# Side-chain swaps in a nanobody designed against LSm3

## Sequences and binding site

The target, U6 snRNA-associated Sm-like protein LSm3: MADDADQQQTTNTVEEPLDLIRLSLDERIYVKMRNDRELRGRLHAYDQHLNMILGDVEETVTTIEIDEETYEEIYKSTKRNIPMLFVRGDGVVLVAPPLRVG

The starting nanobody (VHH): QVQLQESGGGLVQPGGSLRLSCAASGFTISDSWMSWVRQAPEKGLEWVSTIKSRSGKTYYKDSVKGRFTVSRDNAKNTLYLQMNSLKPEDAAQYYCARGIIFIPRRAGIIFDLRGQGTQVTVSS

Modelled complex:
Amino acid sequence: MADDADQQQTTNTVEEPLDLIRLSLDERIYVKMRNDRELRGRLHAYDQHLNMILGDVEETVTTIEIDEETYEEIYKSTKRNIPMLFVRGDGVVLVAPPLRVG
Amino acid sequence: QVQLQESGGGLVQPGGSLRLSCAASGFTISDSWMSWVRQAPEKGLEWVSTIKSRSGKTYYKDSVKGRFTVSRDNAKNTLYLQMNSLKPEDAAQYYCARGIIFIPRRAGIIFDLRGQGTQVTVSS
């Protein structure tokens, strides 16, 4: 009975996020943002709120535009390089250490 | 096609040892960060150890440091976890995994590839 209650209280608790993020210091990482922005850059620093400083960043933004002649949806991706970028933690959907986007 | 298959789990007495193996197919393990994670009944997934692709450097959760050793054999495309001085709290389903994906909003981890796991049981 008491053991079951303890299990229920802790079943939604997962690994400390900071343990995994610290492994990525000085590594290129992938960061998915909420607004269809994807970032690939070297992790210089992070804090307890998961705000991050990335270097040598490649940003990919995907947008949908409507062709005014055909009325079809057009998916466009733009890429840009950003030497140094501050990332607010509250906008981050996921962080993945060096793996291909797939 | 792309798969991870764990083996080597079993029943062991406290203080005993086990060596887990993880055979990879469809990709080269030295090209990826490879991790061991574990899950006890009705608990969340817990990170145990990682070996990095580039440097081969190894990292461990504090509670297993000094007792567990992660390694790989690139010729066999196999990841290993040597577990010594096993404790009852080490009992869990152990998975090998490719990549570490952190999801801040849920304070959780997921992986882009994970095996089915192998059970480690430590008798009290």
């Amino acid at each position: 009975m008491a053991d079951d209650a303890d299990q229920q209280q802790t079943t939604n608790t997962v690994e400390e996020p900071l343990d995994l993020i610290r492994l990525s210091l000085d590594e290129r990482i992938y960061v998915k943002m909420r607004n269809d922005r994807e970032l690939r850059g070297r992790l210089h620093a992070y804090d307890q709120h998961l705000n991050m400083i990335l270097g040598d960043v490649e940003e990919t933004v995907t947008t949908i535009e409507i062709d005014e002649e055909t009325y079809e949806e057009i998916y466009k991706s733009t890429k840009r390089n950003i030497p140094m970028l501050f990332v607010r933690g509250d906008g981050v959907v996921l962080v993945a250490p060096p793996l291909r986007v797939g | 096609q792309v798969q991870l298959q764990e083996s080597g789990g079993g029943l062991v007495q406290p203080g005993g040892s086990l060596r887990l193996s993880c055979a990879a197919s469809g990709f080269t393990i030295s090209d990826s960060w490879m991790s061991w994670v574990r899950q006890a009944p009705e608990k969340g997934l817990e990170w145990v150890s990682t070996i990095k692709s580039r440097s081969g450097k190894t990292y461990y959760k504090d509670s297993v440091k000094g007792r567990f050793t992660v390694s790989r054999d690139n010729a066999k495309n196999t990841l290993y976890l040597q577990m010594n001085s096993l404790k009852p709290e080490d009992a869990a389903q152990y998975y090998c995994a490719r990549g570490i994906i952190f999801i801040p909003r849920r304070a959780g981890i997921i992986f882009d590839l994970r095996g089915q796991g192998t059970q480690v049981t430590v008798s009290s």

The site combines a target helix carrying Leu20, Ile21 and Leu23 with strands carrying Glu27, Leu50 and the nonpolar stretch from Val92 to Ala96, followed by Pro97. The binder's CDR1 and CDR2 loops gather around target Leu23 and Glu27, while its framework Trp47 rests on Leu20. CDR3 reaches both the helix and the nonpolar strand, where binder Phe102 forms a backbone hydrogen bond with target Val95.

Residues are numbered sequentially along each chain, without an antibody numbering scheme. All structures and binding effects described here are computed, and none has been measured.

## CDR2 and the strand-facing part of CDR3

The first mutant, I100R, alters a CDR3 isoleucine that lies against target Pro97. The swap is predicted to destabilize the complex. No reliable binding geometry emerges, so the arginine's contacts are unknown, but a long, charged side chain probably suits these nonpolar surroundings poorly. Ile100 stays.

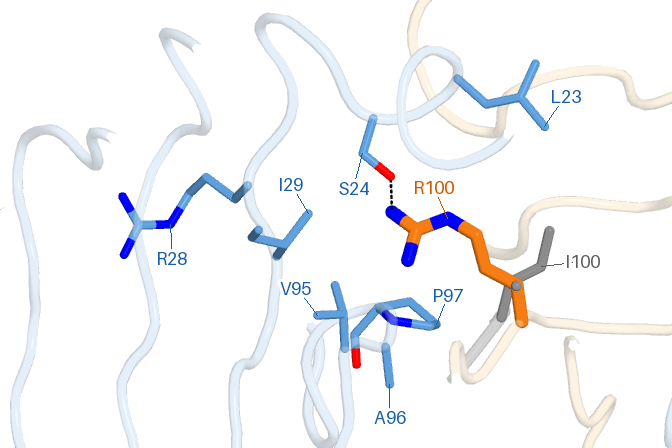
The I100R swap, with the old side chain in gray, the new one in orange and target residues, including Leu23, Val95 and Pro97, in blue. In every panel, a dashed line is a polar contact in that particular model; the text counts only contacts that most of the models share.

In CDR2, T50S removes a methyl group from a threonine that touches target Leu23. Predicted affinity falls, and Thr50 is retained. The mutant cannot be placed on the target with confidence. The methyl group may help enclose the leucine in a way that serine cannot.

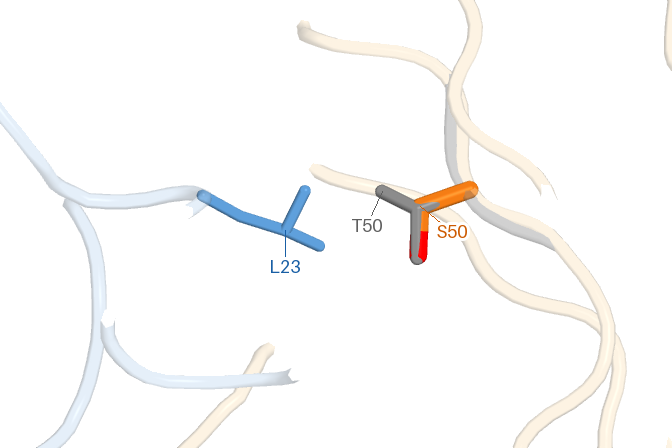
T50S beside target Leu23, with the mutant laid onto the earlier design's pose.

R105K changes a CDR3 arginine that sits near the like charge of target Arg34. Predicted binding is essentially unchanged, and the swap is not adopted. Lys105 makes no consistent contact with the target, which suggests that the choice between these positive side chains matters little here.

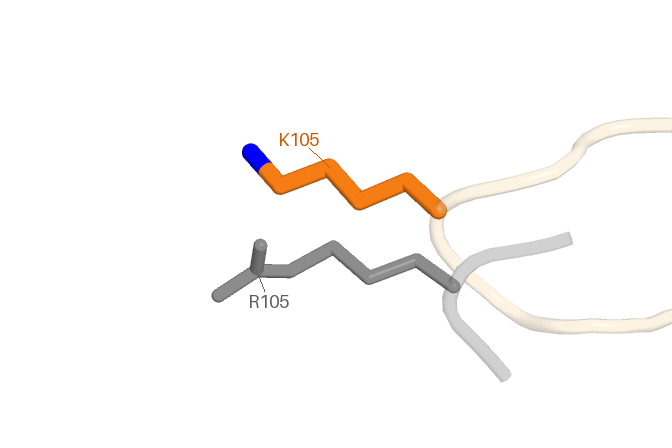
R105K, with the old binder laid onto the new pose and no target residue near enough to draw.

K52F replaces a CDR2 lysine that lies against target Leu23 and Glu27, hydrogen-bonding to the backbone of the former and forming a salt bridge with the latter. The swap is computed to be unfavorable, so Lys52 remains. Although the mutant's binding mode is uncertain, a likely cause is that phenylalanine can supply neither polar interaction.

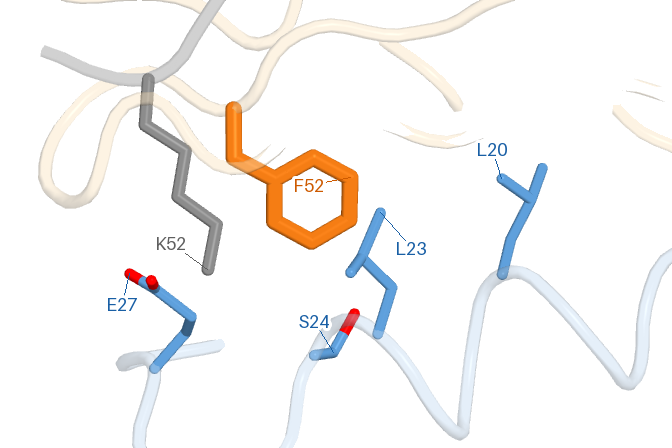
K52F with target Leu20, Leu23, Ser24 and Glu27.

Nearby in CDR2, R54H exchanges an arginine that also forms a salt bridge with target Glu27. Predicted affinity holds about level. His54 finds no steady partner, while binder Leu45 gains packing against target Val14 and binder Ile109 gains a backbone hydrogen bond to it. Either the salt bridge is dispensable or these gains offset its loss. The starting sequence is still the best design so far.

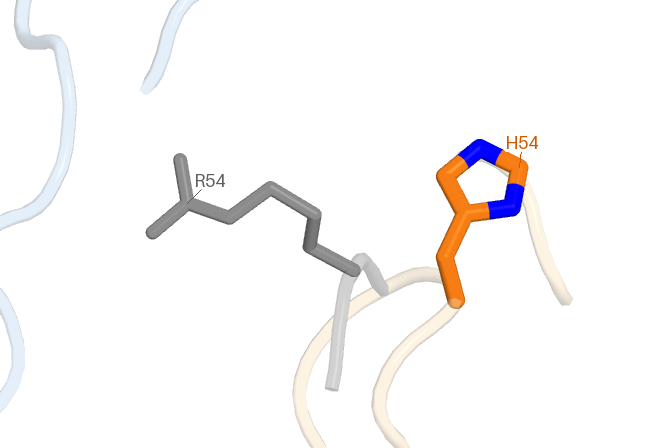
R54H, with the old binder superposed on the new pose and no target residue within drawing range.

## CDR3 and CDR1 along the helix and strands

I109R puts a charge in place of a CDR3 isoleucine that contacts Leu20 of the target helix. Predicted binding is reduced, and the swap is dropped. The complex has no dependable modelled arrangement, though arginine is plausibly a poor cover for the leucine's nonpolar surface.

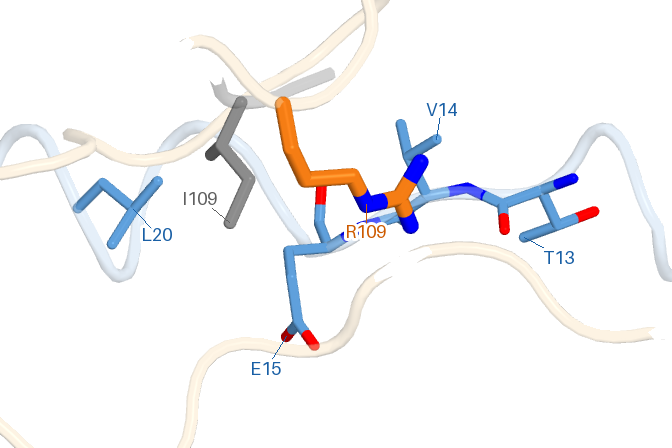
I109R laid onto the earlier design's pose, with target Thr13, Val14, Glu15 and Leu20.

The CDR3 swap I101L moves the branch point of a side chain that rests on target Leu94. This is predicted to destabilize the complex, and Ile101 is kept. There is no trustworthy pose to explain the result. Because the two residues are isomers, shape or the preference of isoleucine for an extended backbone may be responsible.

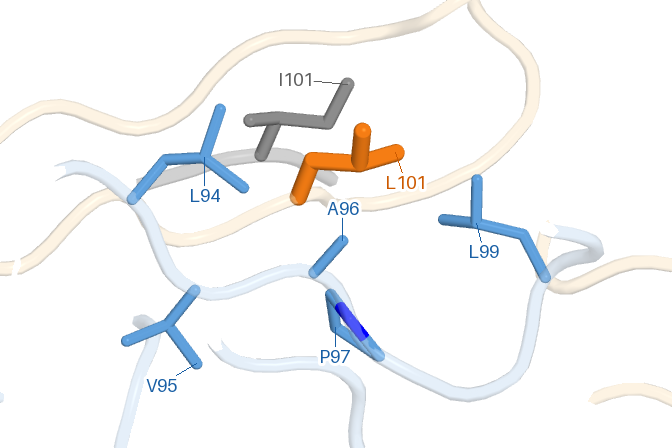
I101L laid onto the earlier design's pose, with target Leu94 through Pro97 and Leu99.

I109Y returns to the binder isoleucine on target Leu20, this time with a hydroxyl-bearing aromatic ring. Predicted affinity rises, and the mutant becomes the best design so far. Tyr109 still covers Leu20, adds hydrogen bonds to the backbone of target Leu18 and Leu20, and pairs its own backbone with that of Val14. Elsewhere, binder Leu45, Ile101 and Pro104 gain contacts with target Val14, Ala96 and Val93, respectively. Tyrosine probably fits because its ring preserves nonpolar packing while its hydroxyl reaches backbone groups near the start of the helix, where such groups often lack partners.

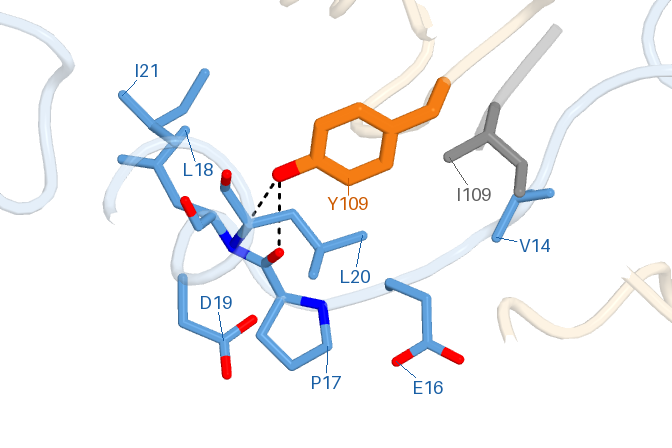
I109Y with target Val14 and Glu16 through Ile21, the old binder laid onto the new pose.

With Tyr109 in place, W33V shrinks a CDR1 tryptophan that spans target Leu23, Ser24, Glu27, Pro97 and Pro98. The change is computed to be unfavorable, and Trp33 stays. Val33 reaches only Glu27. Binder Ser53 gains hydrogen bonds to that glutamate, but binder Lys52 loses its salt bridge to it while gaining a bond to the target Leu25 backbone. Binder Leu45 and Ile103 also lose contact with target Val14 and Leu94. Valine seems too small to bridge the helix and the prolines, and the new polar contacts apparently do not compensate.

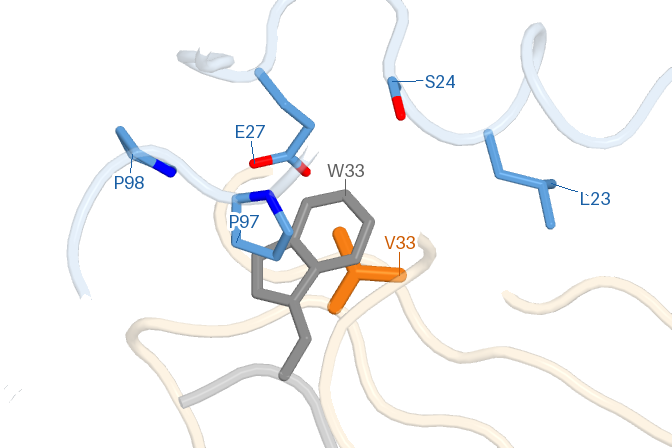
W33V with target Leu23, Ser24, Glu27, Pro97 and Pro98.

Y109W enlarges the binder ring that covers target Leu20 and bonds to the backbone of Leu18 and Leu20. Predicted affinity falls relative to the best design so far, which keeps its tyrosine. Trp109 retains the backbone pairing with target Val14 and touches Leu20 and Ile21, but the side-chain hydrogen bonds disappear, as does the contact of binder Ile103 with target Leu94. Extra nonpolar surface appears to be no substitute for a well-placed hydroxyl.

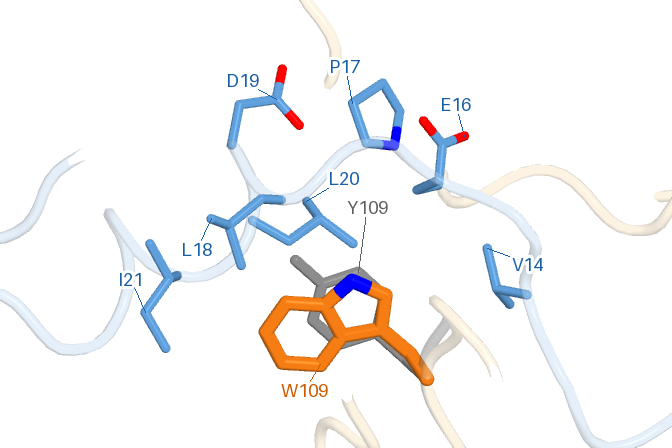
Y109W with target Val14, Leu18, Leu20, Ile21 and their neighbors.

## CDR3 and the target's N-terminal region

R106K alters a CDR3 arginine that leans on target Gln9. The swap is computed to be roughly neutral and is not carried forward. Lys106 has no persistent target contact, and binder Tyr109 loses its hydrogen bond to target Leu18. Neither that bond nor the Gln9 contact therefore seems essential.

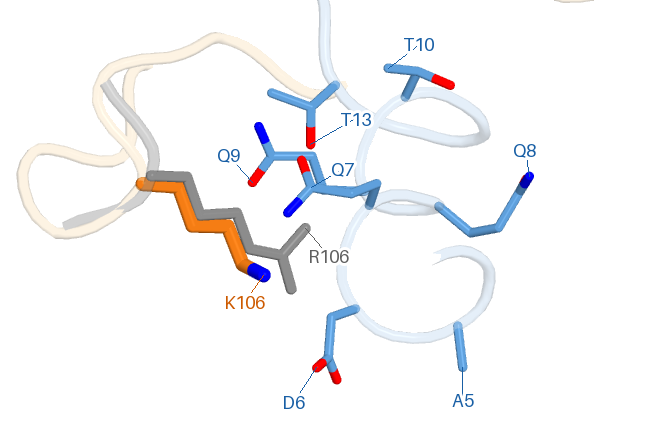
R106K with target Ala5 through Thr10 and Thr13.

I100F introduces a ring where binder Ile100, in the best design so far, only grazes target Leu20, Val95, Ala96 and Pro97. Predicted binding is about the same, so the swap is set aside. Phe100 packs against target Leu20, Leu23 and Pro97, and binder Tyr109 gains a hydrogen bond to the target Ile21 backbone. The position seems to tolerate nonpolar bulk better than charge, but the added contacts bring no clear predicted gain.

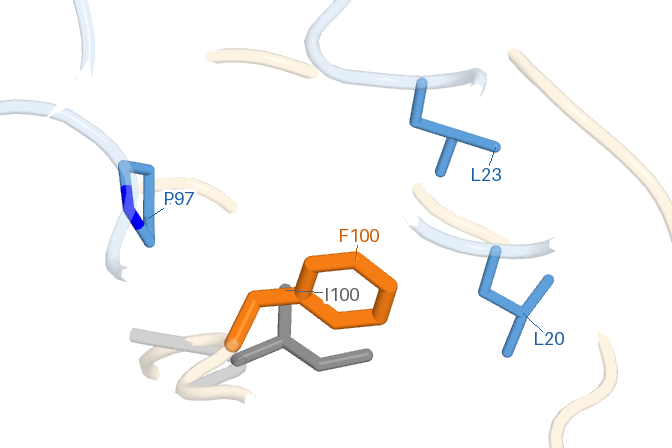
I100F with target Leu20, Leu23 and Pro97.

Y109H substitutes a smaller, more polar ring for the tyrosine that engages target Val14, Leu18 and Leu20. The mutant has reduced predicted binding and is discarded. His109 keeps the Val14 backbone pairing and the Leu20 packing but lacks the hydrogen bonds to Leu18 and Leu20. Binder Phe111 gains a backbone bond with target Asn12, while binder Ile103 parts from target Leu94. Histidine can form hydrogen bonds, but it is probably too short to reach the partners of the tyrosine hydroxyl.

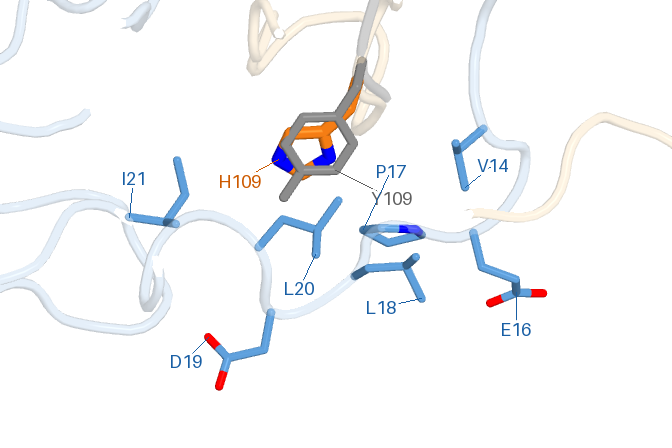
Y109H with target Val14 and the segment from Glu16 to Ile21.

Y109S keeps a hydroxyl at this position but removes the ring that lies on target Leu20. Predicted affinity falls sharply, and Tyr109 is again retained. No credible pose is obtained for the mutant. Taken with the other swaps here, the result suggests that the ring both covers the leucine and carries the hydroxyl to the target backbone, and that serine is too small for either role.

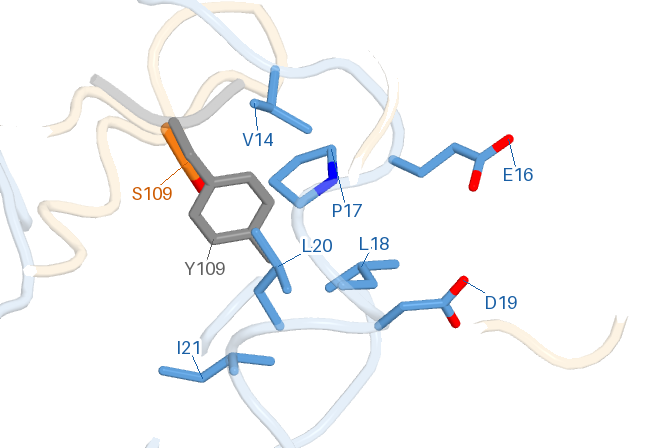
Y109S with target residues including Val14, Leu18 and Leu20.

A107N places a polar amide at a CDR3 alanine that makes only glancing contact with target Glu15. The swap is predicted to stabilize the complex and joins I109Y in the best design so far. Asn107 has no stable partner on the target, and the hydrogen bond from binder Tyr109 to target Leu18 is lost, so the contacts do not explain the gain. An effect on loop conformation is one possibility.

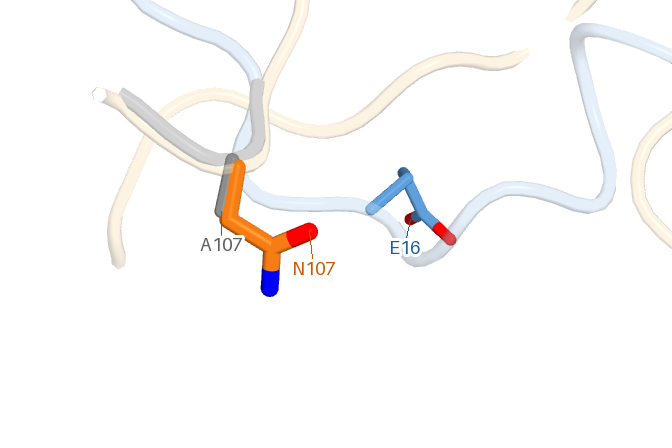
A107N beside target Glu16.

On this background, I100L reshapes the binder isoleucine, which now touches target Leu20 and Pro97. Predicted binding is improved, and the swap is carried forward. Leu100 contacts only Leu20, so a wider set of contacts cannot be the reason. Given the results for arginine and phenylalanine, the position appears to prefer a nonpolar side chain, with leucine perhaps fitting beside the helix more comfortably than the alternatives.

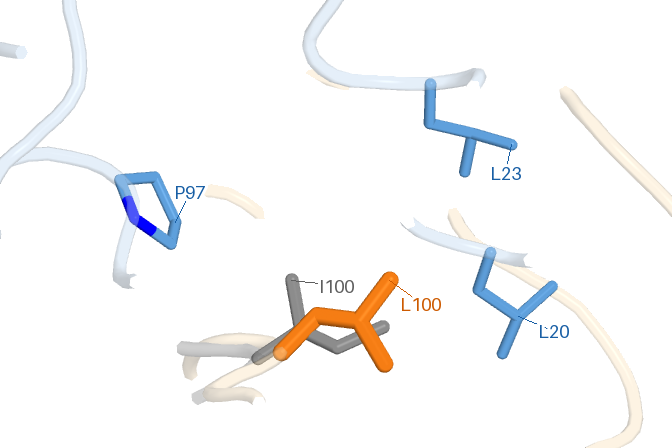
I100L with target Leu20, Leu23 and Pro97.

F102W enlarges the CDR3 phenylalanine that sits against target Ile21 and Leu50 and pairs with the Val95 backbone. This is computed to be unfavorable, and Phe102 remains. Trp102 preserves the backbone bond and contacts target Leu18, Ile21 and Val95, but no longer Leu50. Binder Tyr109 gains a hydrogen bond to the target Pro17 backbone. The larger ring may be unable to settle between helix and strand as phenylalanine does.

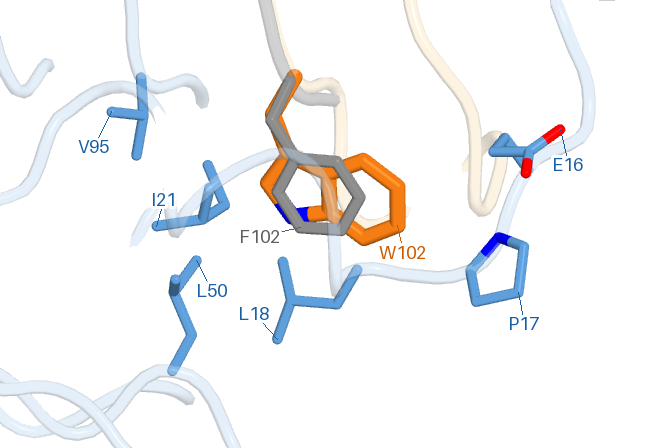
F102W with target residues including Leu18, Ile21, Leu50 and Val95.

## The whole interface

The best design overall combines I100L, A107N and I109Y, and its predicted binding is greatly improved over the start.

Its sequence: QVQLQESGGGLVQPGGSLRLSCAASGFTISDSWMSWVRQAPEKGLEWVSTIKSRSGKTYYKDSVKGRFTVSRDNAKNTLYLQMNSLKPEDAAQYYCARGLIFIPRRNGYIFDLRGQGTQVTVSS

The interface is modelled with confidence, and Tyr109 bonds to the backbone of both target Leu18 and Leu20. Binder Leu45, Arg106, Tyr109, Ile110, Phe111 and Arg114 line the target segment from Thr11 to Val14, while binder Asp31 reaches target Val101.

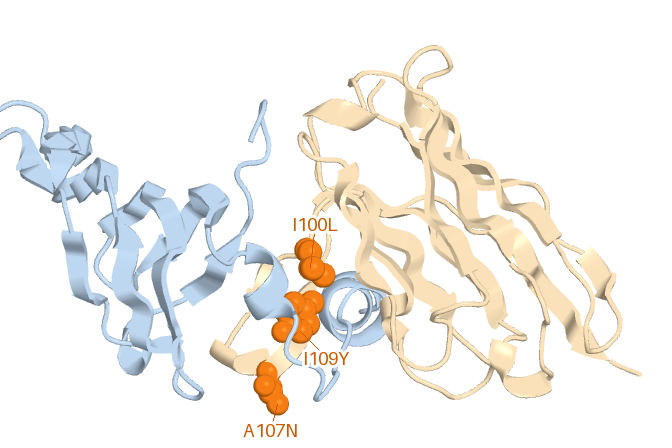
The final complex, with the target in pale blue, the binder in pale orange and the side chains that differ from the start as orange spheres.

The predictions favor a binder that covers the target's nonpolar helix and strand with closely fitted side chains and adds hydrogen bonds to its backbone. At binder position 109 they prefer tyrosine, which combines both roles. Around target Leu23 and Glu27, they favor the broad ring of Trp33, the methyl-bearing Thr50 and the charged hydrogen-bond donor Lys52. In CDR3, they favor leucine at 100 against target Leu20, isoleucine at 101 against Leu94, and phenylalanine at 102 between Ile21 and Leu50. Asparagine is preferred to alanine at 107 for reasons that remain unclear, and positions 54, 105 and 106 tolerate the swaps tried.

The same predictions argue against arginine at 100 or 109, smaller side chains at 33, 50 or 109, and a nonpolar ring in place of Lys52. They also disfavor tryptophan at 102 or 109, where shape and hydrogen-bond reach appear to count for more than size.